Tuning a minibinder against a GNAT acetyltransferase

The starting design is a 69-residue minibinder that rests its second and third helices against a GNAT family acetyltransferase from Pediococcus damnosus. Every structure and outcome here comes from computation, with no experimental measurement behind it.

Target: MKNLQTKNYELHFPVQSDVDILFRYRSNIEIAHSEGRIPDKSRQETAKFLTQLLSKIDAGIVNYWLISDHTKNHLGGISIWGFNQEKTEAEVGYDILPKFQGKGVISEVFPEIEQYAFTVLKLQKLSVYTSKIDILSQHILRKNHYRLIEHWIEKNLKGEPTDMFHFAKTIEEYQK

Starting binder: DLEDLIYYRKLLPKALYIAKYGSDPDAELVAIRKIARERPSPTKGAEEIKRAFLRKLRKVMKQVPFGNN

Predicted complex (target, then binder):
């Protein structure tokens, strides 16, 4: 497992002792509802989830980092997941606690995750899925030269039509 | 493109079952995705049906990493 860092942030692979930090994320009602899940009701529920997450990390099925700043605030998480069988393609997912959103966290950490994906994991293609209303994610992706390869409409959890975007970058595009 | 609609309509419940009850859902769902990606689409309509299935499958796969208990 390899921790990462940027100018203002640290990215740590979780360990079992991170259960209380992860419980703050998973018990957060706004985050849980935005993800279409029930918030964790107890520390024990989060401990079970964390055990399963660590097992998947050890199996190479997912890479997940907890994001913190230099004052030890935990801001959210970022992952590389959804690998194909050949381990040549994956996607990035992230979430930032509401009180830390809009502060440029993902703008700063995303290039470091991209570098890890292409240089350490040796991916041939990296994808990000986002919605039309997520203006900040779209800006980050276009700034990093991701191409929009598919656009469609689907209903969100409230039944509302939502434009969805699939952005991608290849290793060849990364190396230019 | 009735054959492709029937194919993916049957495949989606199988994927949902694997996600909930499978012995190795991550590996089994990746295998289903590979089979679907490699299945030929003889028409634009068949390709659109395949893409719609793959979007639904991605949502199923996303829930496995964060929904396992």
């Amino acid at each position: 497992m390899k921790n990462l860092q940027t100018k203002n942030y640290e990215l740590h692979f979780p360990v079992q002792s991170d259960v209380d930090i992860l419980f703050r994320y998973r018990s957060n009602i706004e985050i849980a509802h935005s993800e279409g899940r029930i918030p964790d009701k107890s520390r024990q529920e989060t401990a079970k989830f964390l055990t399963q997450l660590l097992s998947k990390i050890d199996a190479g099925i997912v890479n997940y980092w907890l994001i913190s700043d230099h004052t030890k605030n935990h801001l959210g998480g970022i992952s590389i997941w959804g690998f194909n069988q050949e381990k040549t393609e994956a996607e990035v997912g992230y979430d930032i606690l509401p009180k830390f959103q809009g502060k440029g966290v993902i703008s700063e950490v995303f290039p470091e995750i991209e570098q890890y994906a292409f240089t350490v994991l040796k991916l041939q293609k990296l994808s990000v899925y986002t919605s039309k209303i997520d203006i900040l994610s779209q800006h980050i992706l276009r700034k990093n030269h991701y191409r929009l390869i598919e656009h469609w409409i689907e209903k969100n959890l409230k039944g509302e039509p939502t434009d969805m975007f699939h952005f991608a970058k290849t290793i060849e595009e990364y190396q230019k | 493109d009735l054959e492709d609609l029937i194919y993916y309509r049957k495949l989606l419940p199988k994927a949902l079952y694997i996600a909930k009850y499978g012995s190795d859902p991550d590996a089994e769902l990746v295998a289903i995705r590979k089979i679907a990606r490699e299945r030929p689409s003889p028409t634009k309509g068949a390709e659109e049906i395949k893409r719609a299935f793959l979007r639904k499958l991605r949502k199923v796969m996303k829930q496995v990493p964060f929904g396992n208990n």

The binder's helix 2 runs along the target loop from Gly82 to Glu86, with salt bridges to the target's Lys56, Glu86 and Glu89. Helix 3 offers positive side chains to the target's Glu91, Glu150 and Glu154, then ends against its Trp81 and Phe49. Each trial mutates the baseline, the best binder so far.

Trial 1. What does Arg55→Lys/Asn68→Gln do to the interaction with the target? Prediction: it loosens it greatly. In helix 3, Arg55 pairs with the target's Glu150 and lies against its Trp152. Lysine does neither, bonding to the backbone of target Lys155 as the binder shifts. Tail residue 68 makes only glancing contact either way, so Lys55 is the likelier cause, though the pair cannot prove it.

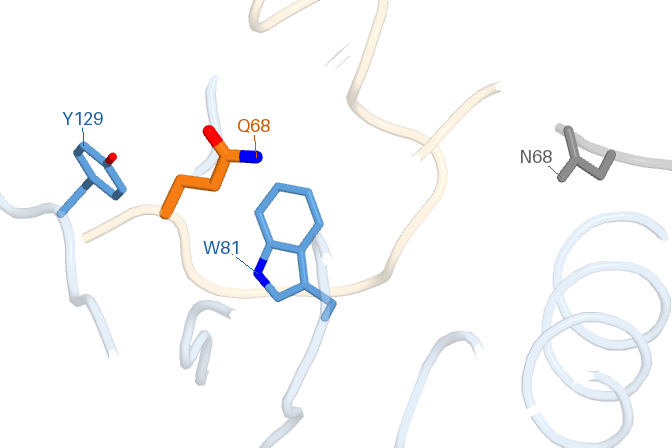
Asn68→Gln near target Trp81 and Tyr129, with the old side chain gray, the new one orange and target residues blue. Throughout, dashed lines are the polar contacts of just the one model drawn; the description keeps to bonds found in a majority of the models.

Trial 2. Could Arg51→Pro cost the binder some of its grip? Prediction: yes, a great deal. Arg51 only grazes the target's Glu150, yet the variant has no reliable placement. Proline lacks a backbone hydrogen-bond donor and probably distorts helix 3, a turn before Arg55.

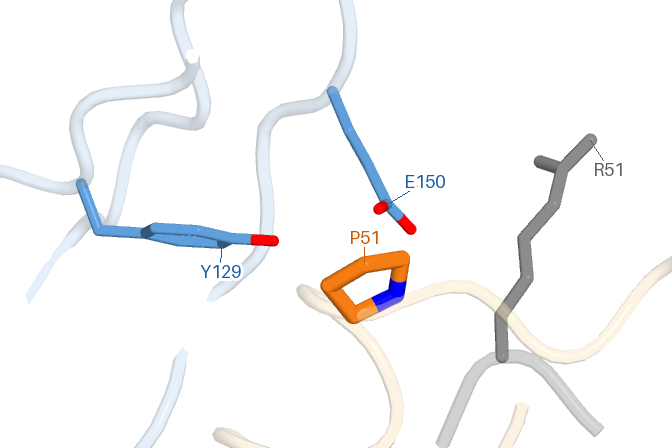
Arg51→Pro overlaid on the baseline pose, near target Tyr129 and Glu150.

Trial 3. What happens to binding with Asp26→Glu/Asn68→Arg? Prediction: it is roughly unchanged. The longer acid in helix 2 keeps both the salt bridge to target Lys56 and the packing against target Ile61. Arg68 bonds to target Ile38 backbone to backbone, which needs no particular side chain. The baseline stays.

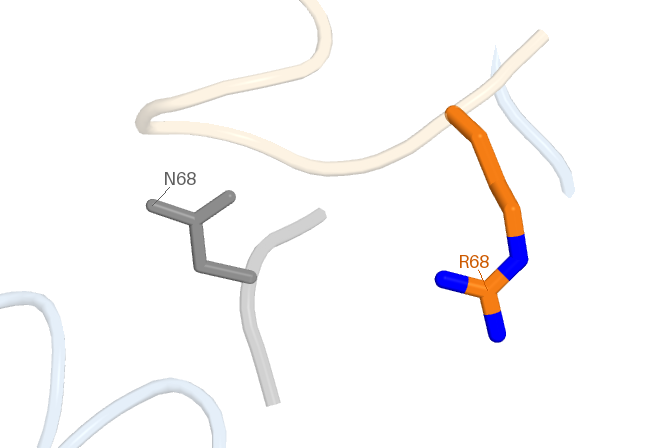
Asn68→Arg, with the old binder overlaid on the new pose.

Trial 4. Is Arg55→Lys alone an improvement or a regression? Prediction: a large regression. Lysine again abandons the target's Glu150 and Trp152 for its Glu154 and Lys155, and the shift breaks the binder's Asp26 salt bridge. Positive charge alone seems insufficient: arginine's longer reach and flat guanidinium group may let it serve an acid and an aromatic ring together.

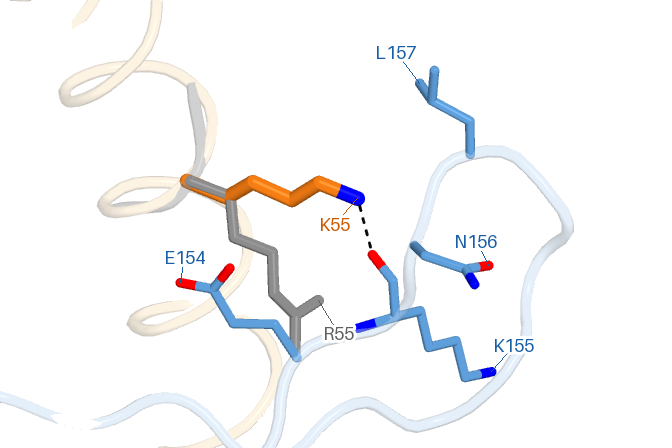
Arg55→Lys beside target Glu154, Lys155, Asn156 and Leu157.

Trial 5. Which way does Val30→Asn/Arg33→Lys shift affinity? Prediction: downward. In helix 2, Arg33 hydrogen-bonds to the backbone of target Gly82 and Phe83, while lysine merely brushes that loop. Asn30 keeps valine's contacts with target Asn84 and Gln85 and adds its own bond to Phe83. The exchange apparently falls short, but neither mutation can be singled out.

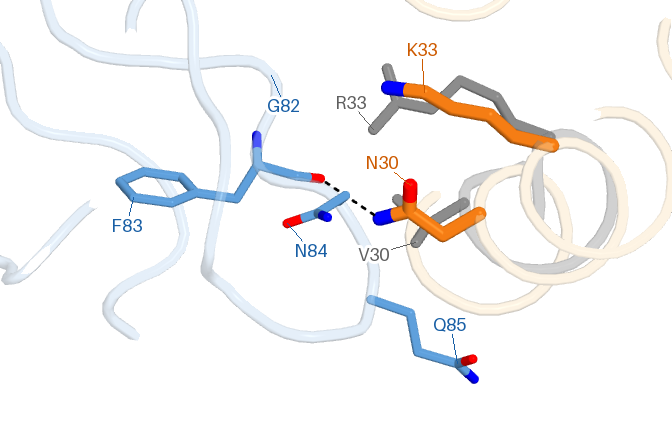
Val30→Asn/Arg33→Lys against the target loop from Gly82 to Gln85.

Trial 6. What does Arg33→Gln/Met61→Arg do to the interaction? Prediction: it tightens it, and both mutations enter the baseline. Gln33 also gives up the loop bonds. However, position 61 in helix 3, where methionine hardly reached target Trp81, now lies against target Gly82 and bonds to the backbone of Phe83. Arginine may serve this loop better from the other helix, though the gain belongs to the pair.

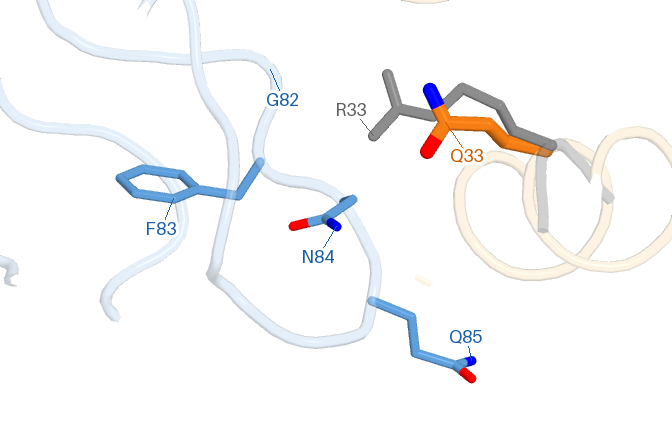
Arg33→Gln beside target Gly82, Phe83, Asn84 and Gln85.

Trial 7. Could Ile35→Ala cost the binder some of its grip? Prediction: yes, it loosens sharply. Neither side chain at this helix 2 position has lasting contact with the target, so the effect is probably indirect, perhaps through the binder's own packing. The pose moves: binder Tyr7 and Tyr8 meet target Asn84, while Asp26 leaves target Lys56 and Ile61, and Val30 leaves target Gln85.

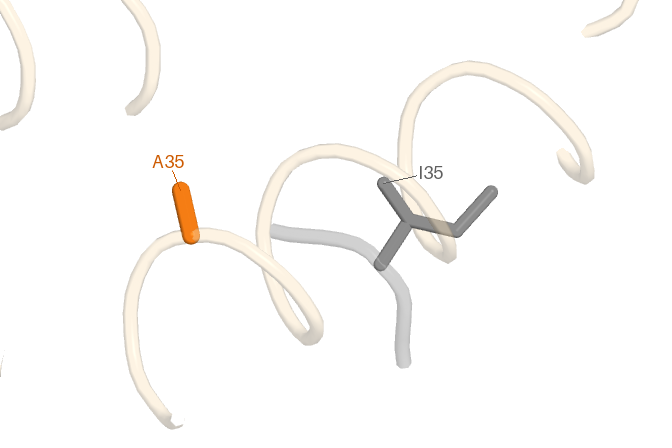
Ile35→Ala, with the old binder overlaid on the new pose.

Trial 8. What happens to binding with Val30→Thr/Arg55→Ile? Prediction: it gets much weaker, with no dependable pose. Threonine adds polarity where valine meets target Gln85, and isoleucine cannot form a salt bridge with target Glu150. Given the lysine result, losing Arg55 could be enough to explain this.

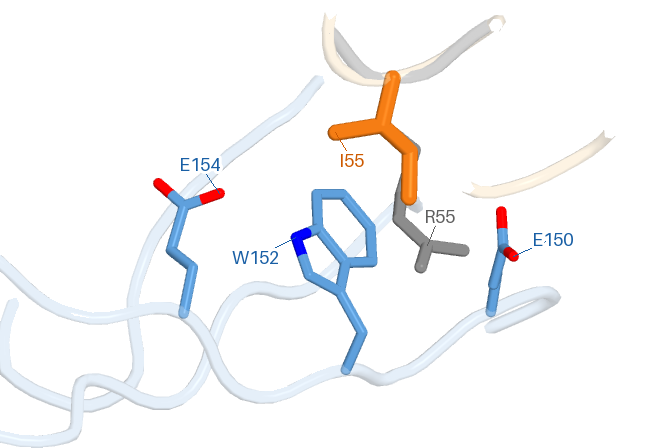
Arg55→Ile overlaid on the baseline pose, by target Glu150, Trp152 and Glu154.

Trial 9. Is Arg37→Tyr/Val64→Glu an improvement or a regression? Prediction: a large regression, leaving the binder's position uncertain. Tyrosine removes the charge that pairs helix 2 with target Glu89. Val64, late in helix 3, bonds to target Lys56 through its backbone, and glutamate there would put a negative charge near target Glu35. Either change could be responsible.

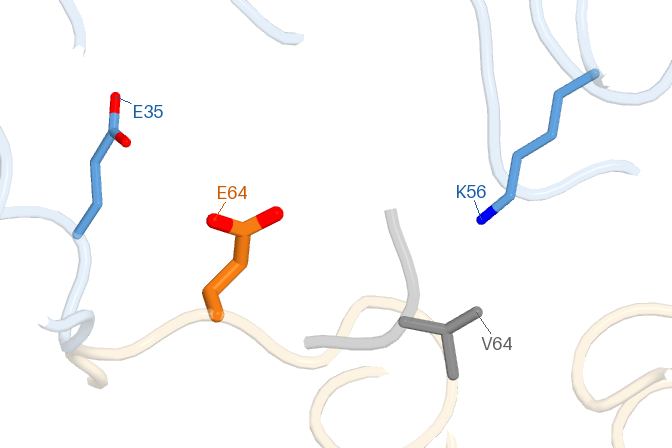
Val64→Glu overlaid on the baseline pose, near target Glu35 and Lys56.

Trial 10. Which way does Ala31→Gly shift affinity? Prediction: neither way, so the baseline stands. Alanine's methyl group in helix 2 only skims target Gln85, and glycine appears to have little to lose by dropping it.

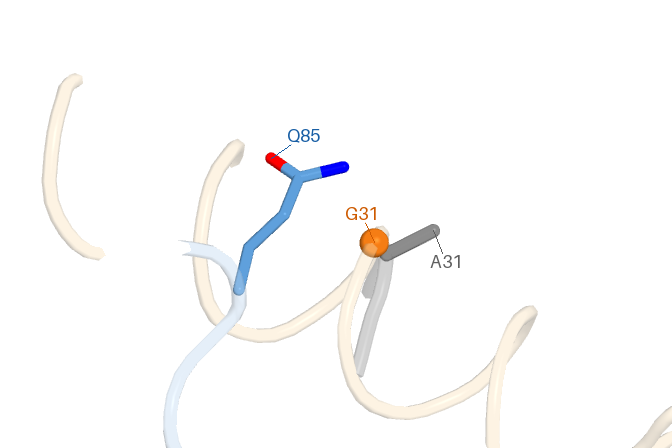
Ala31→Gly next to target Gln85.

Trial 11. What does Lys62→Tyr/Val64→Ala do to the interaction? Prediction: nothing notable, and neither is kept. In helix 3, tyrosine rests on target Trp81 just as lysine does, suggesting that this contact needs surface more than charge. Ala64 loses the backbone bond to target Lys56 with no evident net cost.

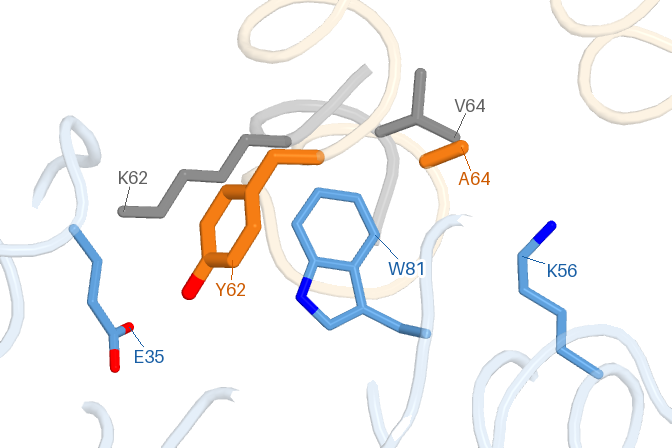
Lys62→Tyr/Val64→Ala among target Glu35, Lys56 and Trp81.

Trial 12. Could Gln33→Ala/Arg55→Met cost the binder some of its grip? Prediction: yes, severely, and no convincing complex emerges. Gln33 has only a faint hold on target Phe83 and Asn84, so suspicion falls on position 55. Methionine is long enough that it might cover target Trp152, but it has no charge for Glu150.

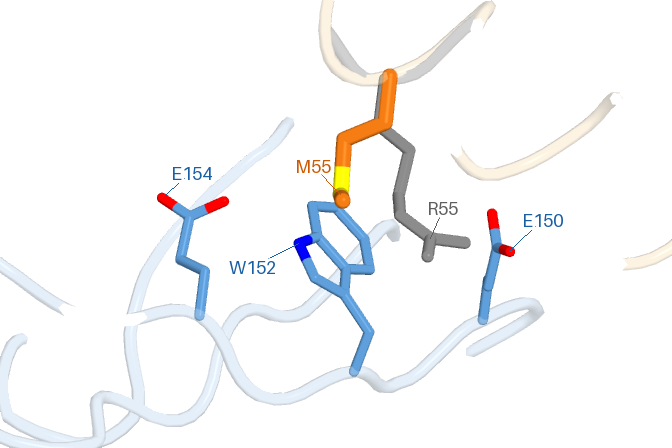
Arg55→Met overlaid on the baseline pose, by target Glu150, Trp152 and Glu154.

Trial 13. What happens to binding with Asp26→Asn/Phe66→Val? Prediction: it weakens greatly, and the pose becomes unreliable. Asparagine removes the charge facing target Lys56. At the end of helix 3, valine replaces a ring that lies against target Phe49 and whose backbone bonds to target Arg26. Both losses are plausible causes, and they cannot be separated.

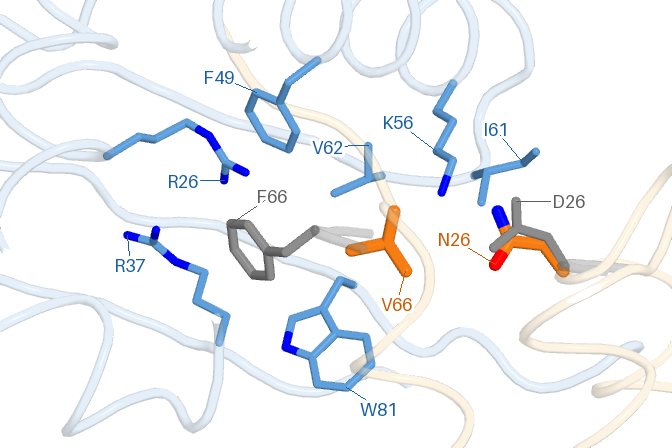
Asp26→Asn/Phe66→Val overlaid on the baseline pose, with target Arg26, Phe49, Lys56, Ile61 and Trp81 among the neighbors.

Trial 14. Is Val64→Phe an improvement or a regression? Prediction: neither, and valine stays. The ring reaches the target's Phe49, Gln52 and Lys56, but the pose shifts and the backbone bond to Lys56 disappears. The new packing may simply offset what is given up.

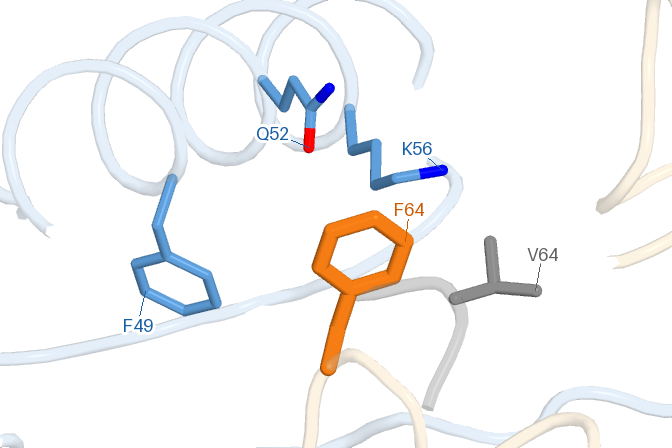
Val64→Phe against target Phe49, Gln52 and Lys56.

Trial 15. Which way does Ile35→Ala/Pro65→Met shift affinity? Prediction: upward, and both join the baseline. Proline, near the end of helix 3, sits only loosely by the target, whereas methionine settles against its Lys56, Val62 and Trp81. Ala35 still makes no lasting contact, and the pose shifts much as in trial 7. Since Ala35 alone fared badly on this same baseline, Met65 makes the difference, probably by filling a largely nonpolar patch.

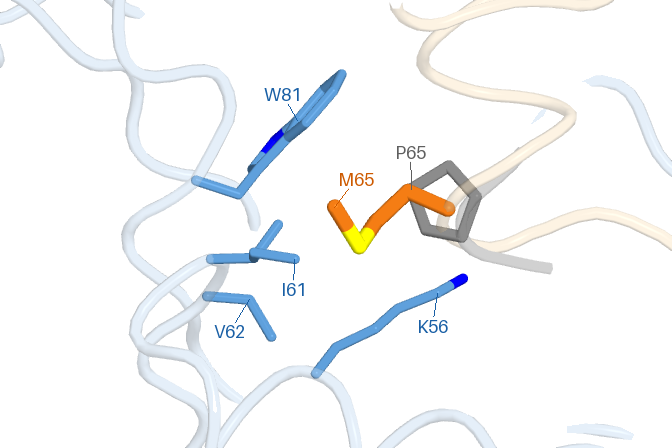
Pro65→Met among target Lys56, Ile61, Val62 and Trp81.

Trial 16. What does Gly22→Ser do to the interaction? Prediction: it tightens it, and serine is carried forward. This position, in the loop before helix 2, has no regular target contact with either residue. Even so, binder Asp26 regains target Lys56 and Ile61, Val30 returns to target Gln85, and Tyr7 and Tyr8 withdraw. A less flexible loop may help seat helix 2, but the contacts do not show how.

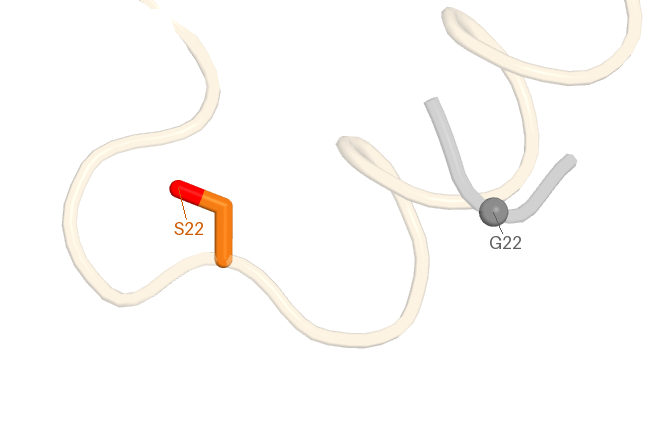
Gly22→Ser, with the old binder overlaid on the new pose.

Trial 17. Could Ala31→Leu/Lys59→Leu cost the binder some of its grip? Prediction: no, it stays about as before, and the baseline is retained. Leu31 skims target Gln85 as alanine does. In helix 3, Leu59 gives up the salt bridge to target Glu154, and the binder's Asp26 bridge also goes. New contacts from Met65 and Phe66 to the target's Ile61 and Val62, respectively, may compensate.

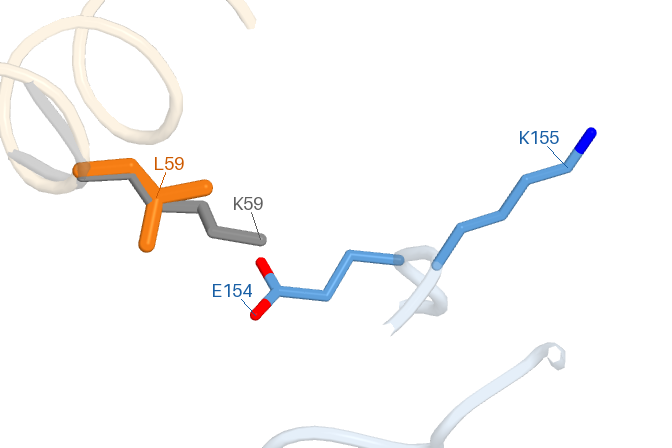
Lys59→Leu beside target Glu154 and Lys155.

The best design overall carries Gly22→Ser/Arg33→Gln/Ile35→Ala/Met61→Arg/Pro65→Met. It is predicted to bind far better than the start, with a confidently modelled interface.

Final binder: DLEDLIYYRKLLPKALYIAKYSSDPDAELVAIQKAARERPSPTKGAEEIKRAFLRKLRKVRKQVMFGNN

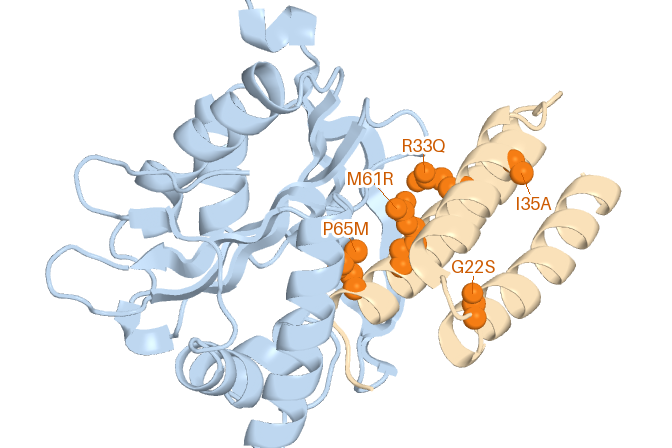
The final complex, with the target pale blue, the binder pale orange and side chains that differ from the start as orange spheres.

For this target, the predictions favor arginine at binder position 55 most consistently, facing the target's Glu150 and Trp152. Every variant replacing it fares far worse, even with lysine. They also favor Arg61, paired with Gln33, at the target's Gly82–Phe83 backbone, a long nonpolar side chain at 65 against its Val62 and Trp81, and serine over glycine at 22.

On less direct evidence, they favor keeping an acid at 26 for target Lys56, Arg37 for target Glu89 and an aromatic ring at 66 for target Phe49. Binder Lys34 and Arg58 pair with target Glu86 and Glu91 but go untested. Positions 31, 59, 62 and 68 look more forgiving, and 64 tolerates small or large nonpolar residues, though glutamate there is suspect. The predictions argue against proline in the middle of helix 3, and against shrinking Ile35 on its own, even though it lies off the interface.